The binder covers a patch of the glycine cleavage system H protein from Devosia aurantiaca where strands bearing valines, a phenylalanine and glutamates run between a loop and a short helix. The binder itself is a helical miniprotein of 91 residues.

Target sequence: MTTKFTQDHEYIRIEGSTGIVGITNYAQEQLGDIVFVELPAVGTVLKKGDEAAVVESVKAASEIYAPVSGEVVEVNSLLTDAPGTLNSDAENTGWMFKIAISEASEIEKLLDADGYAELTL

Starting binder, the first lead: SIEAEAARLVGELRKQRTLADGKRFAAAVFEVLRLHLVRKLKEIAEQAVRDGLTPAEVKRKEKEVVALHRRLRRFVSGAKNKLLAKIRRQQ

Structure prediction before any mutation:
């Protein structure tokens, strides 16, 4: 099980051919109290870098971009009714959507944990 | 009211003719909603001091304001997504 990161503070946790996408704890700290989450529709086909979701706090709205190309196979509907889950547990129960990865080579271009840690300094 | 303003702004959103203009206008509407939320939360904080509201009363008022905000945010997002889909079909 491998976790990769984007420069926009998204994570993707790789489980076989499926990636579990969300925002990092750093991102939720920067956003503050999250009041709204818009998730993609199941079945949406995304290209890497496409806008997939939106997270809104009292301070700002932030687009969540697809870290890799693929099809959305599941969304975390808890976030629709309880967006504060992103503040309390972004990296576990606060996962946002699952993508069936269509282009595995894109994973290698993402940041590993050390590279991401340097980004947040 | 913010409900009436959101409805009016969605009416204007629906008139946008390009993906870029639709996205730009929707972003502006979302900012209107966010600023309203900030103002309402500030009003609750000021009322809590002025009227001696209990923590439970404050939490209840905040939940109501946030719930309204989420309904309106979904309303505008739905209108944006319908508009963008319509524009894409015409391309």

Every structure and outcome here is computed, so the binding effects may be plausible but remain unmeasured predictions. All mutations are in the binder, and each mutant is built on the current lead and compared with it.

Q: What happens when alanine 27, in the second helix, goes to lysine?

A: The mutant ranks better and becomes the current lead. Alanine has no steady contact with the target, whereas lysine reaches the target's Glu63 and forms a salt bridge, which probably helps. Binder Arg73 and Lys80 also gain salt bridges to target Glu38.

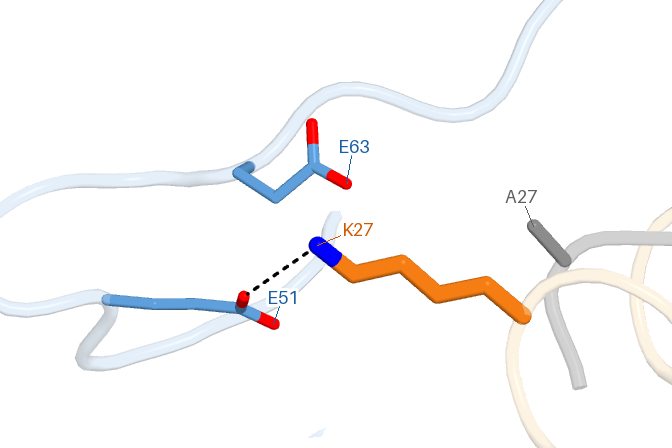
Alanine 27 to lysine near target Glu51 and Glu63, with the old side chain gray, the new one orange and target residues blue. The close-ups each come from a single predicted structure, whose polar contacts are dashed; the text follows the consensus of the predictions, so the two can differ.

Q: How about histidine 36 to arginine, leucine 68 to lysine and lysine 82 to glutamate together?

A: The calculation favors them, and all three are carried forward. None of these positions touches the target steadily before or after, and binder Arg74 stops packing against target Phe36. The contacts do not explain the gain.

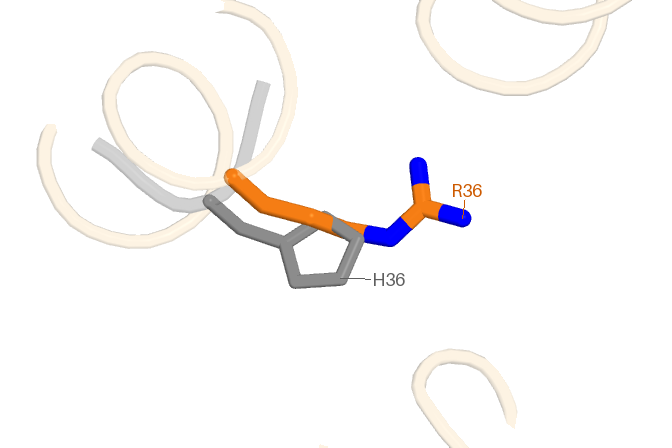
Histidine 36 to arginine, with no target residue close enough to draw.

Q: What of arginine 34 to alanine, arginine 73 to glutamine and lysine 80 to tyrosine?

A: This is a far poorer predicted binder, with no reliable placement on the target. In the lead, Arg34 hydrogen-bonds to the backbone of target Val58 and Lys59, Arg73 pairs with target Glu38 and Glu56, and Lys80 also pairs with Glu38. Losing so much positive charge may be costly, but no single mutation can be blamed.

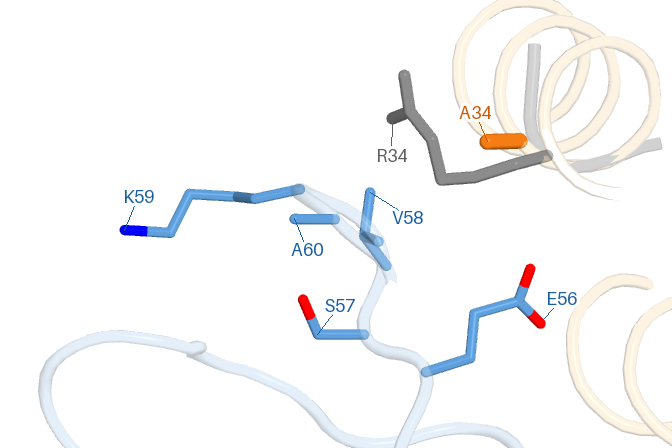
Arginine 34 to alanine beside the target's Glu56 to Ala60.

Q: Suppose we change leucine 41 to glutamine, arginine 74 to lysine and asparagine 81 to serine?

A: The mutant ranks much worse. Gln41 only grazes target Val58, against which leucine packs. Lys74 rests on target Phe36 in place of arginine's hydrogen bond to the target's Thr80 backbone, and Ser81 lacks asparagine's hydrogen bond to target Glu38. Any of these could contribute.

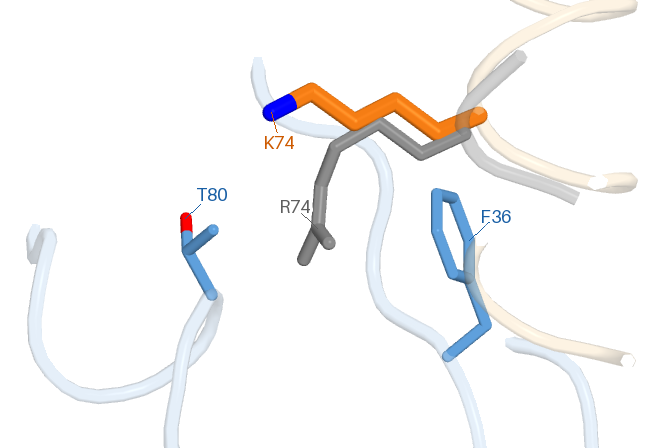
Arginine 74 to lysine near target Phe36 and Thr80.

Q: And leucine 37 to tryptophan, serine 77 to tyrosine and lysine 80 to tyrosine?

A: The calculation strongly disfavors the set and cannot settle on a bound arrangement. Leu37 ordinarily packs against target Val35, while Ser77 hydrogen-bonds to target Glu38 and Lys80 forms a salt bridge with it. Bulky rings may crowd these sites, though their separate effects are unknown.

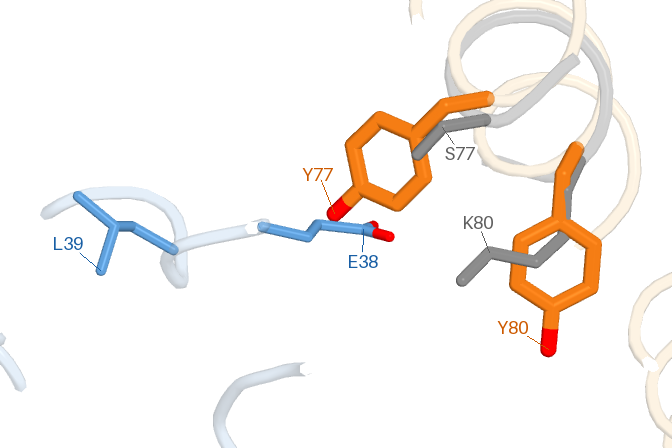
Serine 77 to tyrosine and lysine 80 to tyrosine near target Glu38 and Leu39.

Q: What does arginine 73 to glutamate do alone?

A: It is predicted to destabilize the complex greatly, and the binder's position becomes uncertain. This third-helix arginine lies against target Phe36 and bridges to Glu38 and Glu56. A glutamate between those acids would presumably be repelled.

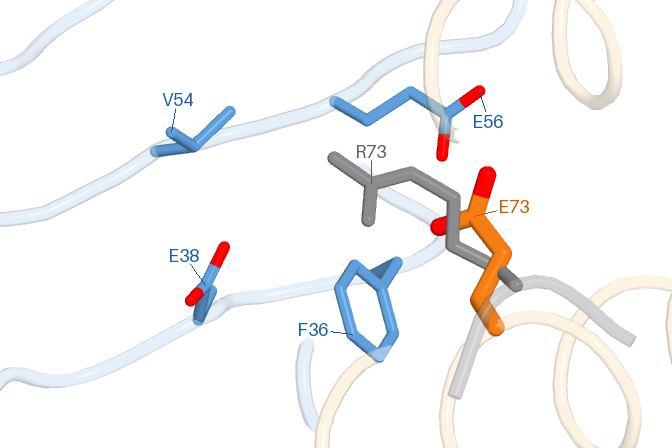
Arginine 73 to glutamate among target Phe36, Glu38, Val54 and Glu56.

Q: One turn back along that helix, what about histidine 69 to asparagine?

A: The mutant ranks far worse, without a trustworthy model of the complex. Histidine hydrogen-bonds to target Glu56. Asparagine can donate hydrogen bonds too, so the shortfall may lie in its reach or its missing ring.

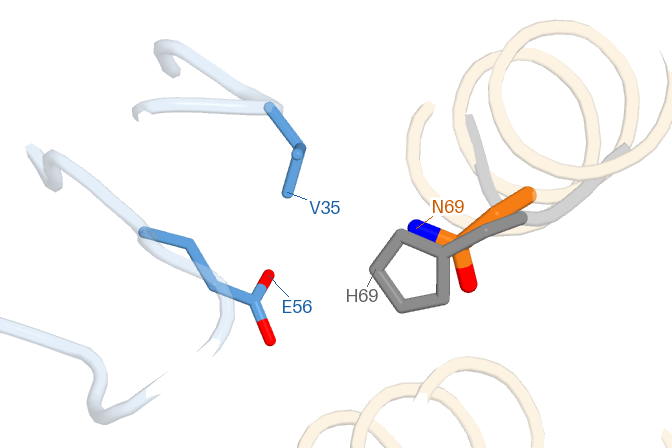
Histidine 69 to asparagine near target Val35 and Glu56.

Q: How does leucine 37 to serine fare?

A: It gives a much poorer predicted binder. Leucine packs against target Val35, but serine merely brushes target Val58. Despite some new packing nearby, binder Leu41 leaves Val58, Val66 leaves Val35, and Lys27 loses its salt bridge. A small polar group seems unable to fill this hydrophobic spot.

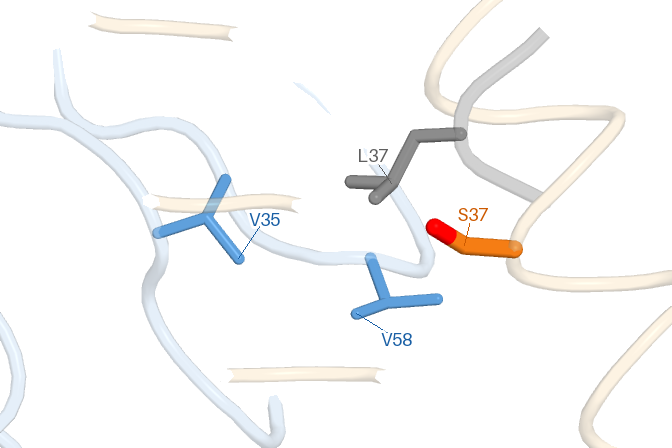
Leucine 37 to serine near target Val35 and Val58.

Q: What follows from arginine 70 to lysine, in the third helix?

A: The calculation disfavors it heavily. Arginine packs against target Val35, Asp81 and Pro83 and hydrogen-bonds to the backbone of Thr80 and Asp81. Lysine keeps the charge yet only skims these residues, suggesting that the broad guanidinium group is what suits this site.

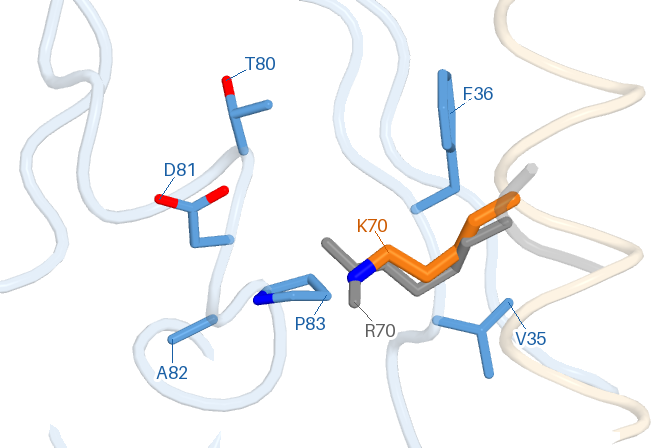
Arginine 70 to lysine near target Val35, Phe36, Thr80, Asp81 and Pro83.

Q: And arginine 70 to tyrosine?

A: This too ranks far worse. The ring settles against target Phe36 without arginine's backbone hydrogen bonds, and the binder shifts. Binder Arg34 gains target Ala61 but loses Lys59, and Leu41 comes off target Val58. The new packing apparently cannot compensate.

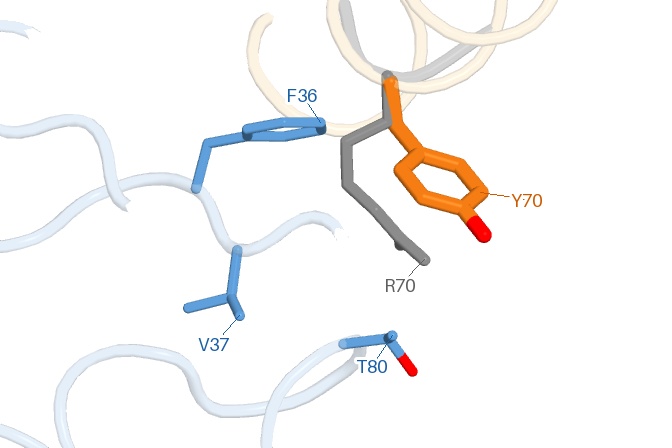
Arginine 70 to tyrosine near target Phe36, Val37 and Thr80.

Q: What about arginine 70 to phenylalanine?

A: A large destabilization is predicted. Phenylalanine packs against target Phe36 and Thr80, but its side chain cannot hydrogen-bond to the backbone. Lysine, tyrosine and phenylalanine all lose those bonds, which probably matter in this pose.

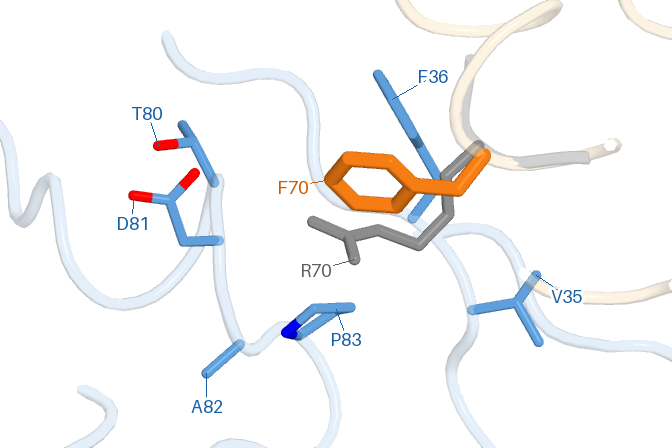
Arginine 70 to phenylalanine near target Val35, Phe36, Thr80 and Asp81.

Q: What if we combine phenylalanine 30 to methionine, arginine 70 to methionine and serine 77 to arginine?

A: The result is a far poorer predicted binder, and no dependable pose emerges. In the lead, Phe30 hardly meets target Glu56, and Ser77 hydrogen-bonds to target Glu38. Losing Arg70's backbone bonds is a reasonable suspect, although this mutant cannot separate the causes.

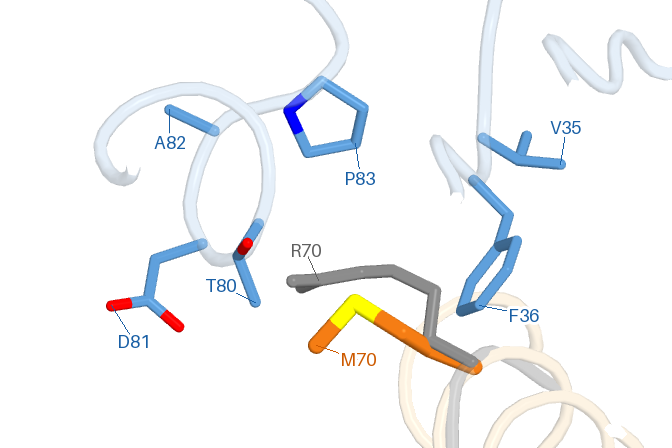
Arginine 70 to methionine near target Val35, Phe36, Thr80 and Asp81.

Q: What does serine 77 to arginine do by itself?

A: It is strongly favored by the calculation and becomes the current lead. Serine's hydrogen bond to target Glu38 gives way to a salt bridge, and the binder shifts. Binder Leu37 now packs against target Phe36 and Val38 against target Val58, while Arg34 trades the backbone of target Lys59 for that of Ser57. Lys27 loses its salt bridge, and Leu41 moves from Val58 to target Val35. The charge pair and the new fit probably both help; evidently a losing combination can hide a useful mutation.

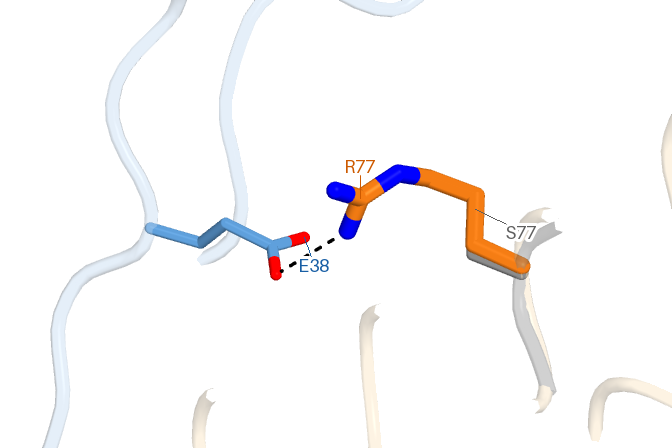
Serine 77 to arginine beside target Glu38.

Q: How do leucine 41 to methionine, arginine 73 to leucine and arginine 77 to histidine fare?

A: Together they rank far worse, and the binder cannot be placed with confidence. Methionine might mimic leucine's packing on target Val35, but the other mutations remove the arginines paired with target Glu38 and Glu56, a plausible cause.

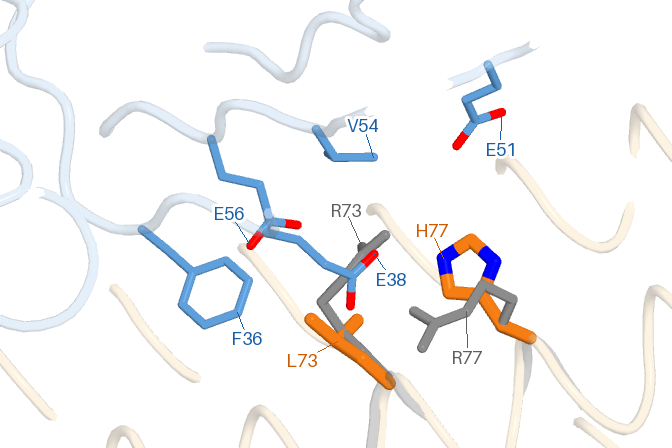
Arginine 73 to leucine and arginine 77 to histidine near target Phe36, Glu38 and Glu56.

Q: And arginine 77 to histidine alone?

A: It is predicted to destabilize the complex considerably. Histidine lies against target Phe36 and Glu38 with no salt bridge. The binder shifts back toward its earlier contacts, with Leu37 leaving target Phe36 and Val38 leaving target Val58. The newer pose seems to need a long, positive side chain here.

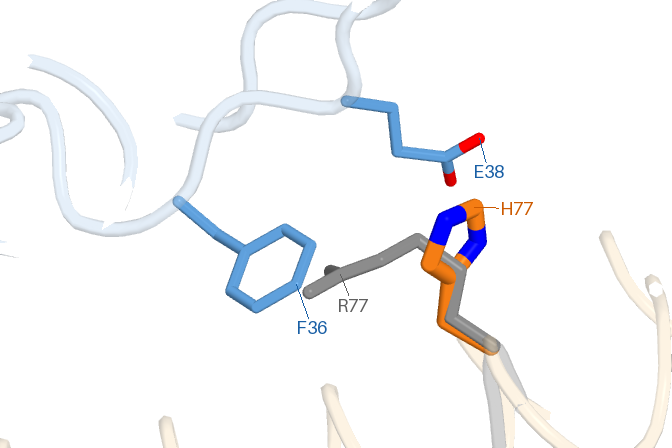
Arginine 77 to histidine near target Phe36 and Glu38.

Q: What about valine 38 to leucine, arginine 70 to glutamate and arginine 77 to lysine?

A: The mutant is a poorer predicted binder. Leu38 keeps target Val58 and adds Val35, and Lys77 preserves the salt bridge to target Glu38. Glu70 packs against target Phe36, as arginine does in this pose. Binder Arg34 loses packing on target Lys59, and Arg73 on target Val54, but which mutation is responsible is unclear.

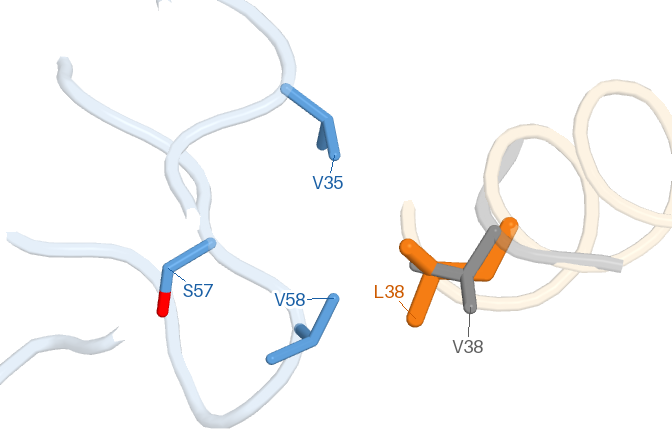
Valine 38 to leucine near target Val35, Ser57 and Val58.

Q: What comes of arginine 73 to glutamine alone?

A: The calculation disfavors it. Glutamine still packs against target Phe36 and hydrogen-bonds to Glu56, but gives up the salt bridges and the contact with Val54. Binder Arg70 and Arg74 take over target Glu38, while Arg77 lets go. A neutral donor appears to be only a partial substitute.

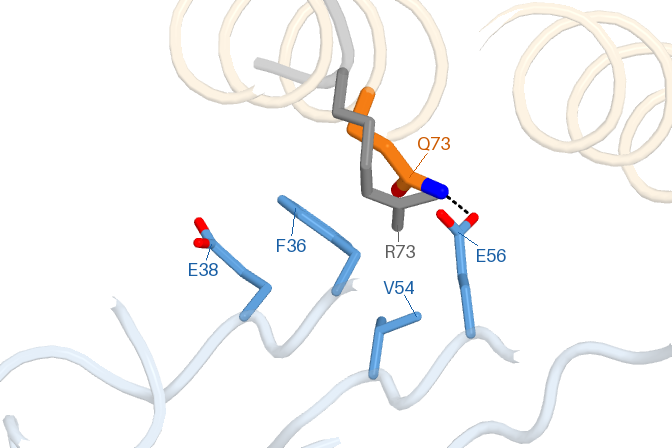
Arginine 73 to glutamine among target Phe36, Glu38, Val54 and Glu56.

Q: How does arginine 34 to lysine, in the second helix, turn out?

A: It ranks far worse and yields no convincing pose. Arginine lies along target Glu56, Lys59 and Ala60 and hydrogen-bonds to the backbone of Ser57 and Val58. Lysine's lone amino group probably cannot hold this loop as a guanidinium does.

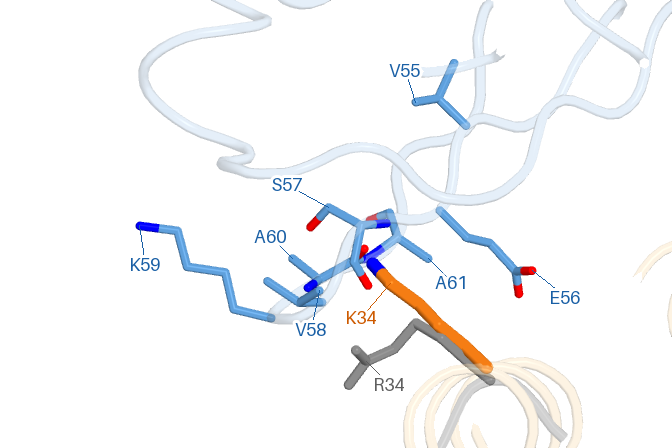
Arginine 34 to lysine beside the target's Val55 to Ala61.

The best design overall carries alanine 27 to lysine, histidine 36 to arginine, leucine 68 to lysine, serine 77 to arginine and lysine 82 to glutamate. It ranks far better than the start, and its interface is predicted with confidence.

Final sequence: SIEAEAARLVGELRKQRTLADGKRFAKAVFEVLRLRLVRKLKEIAEQAVRDGLTPAEVKRKEKEVVAKHRRLRRFVRGAKNELLAKIRRQQ

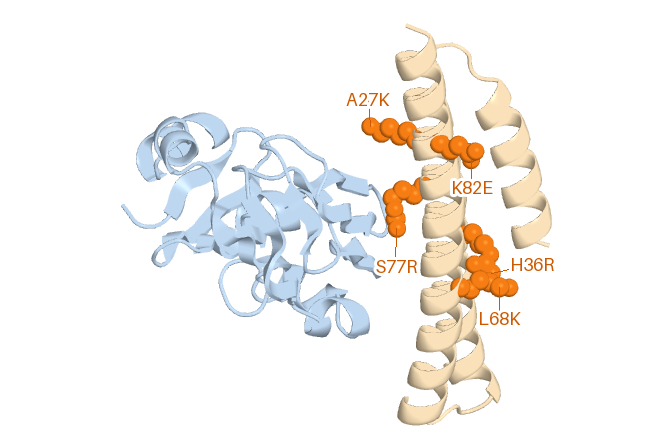
The final complex, with the target pale blue, the binder pale orange and side chains that differ from the start as orange spheres.

So what does this target want? The predictions favor arginines at binder positions 73 and 77, facing the target's acidic Glu38 and, for position 73, Glu56. They favor Arg34 against the backbone of target Ser57 and Val58, and His69 bonded to Glu56. Between these, hydrophobic binder residues Leu37, Val38, Leu41 and Val66 cover target Val35, Phe36 and Val58. Arg70 is worth keeping, although its backbone bonds belong to the earlier pose and it finally rests on Phe36.

The calculations argue against an acidic or neutral residue at 73, histidine at 77, asparagine at 69, serine at 37 and aromatic rings at 70. They also argue against lysine at 34 or 70, where positive charge alone does not appear to replace arginine's shape and hydrogen bonding.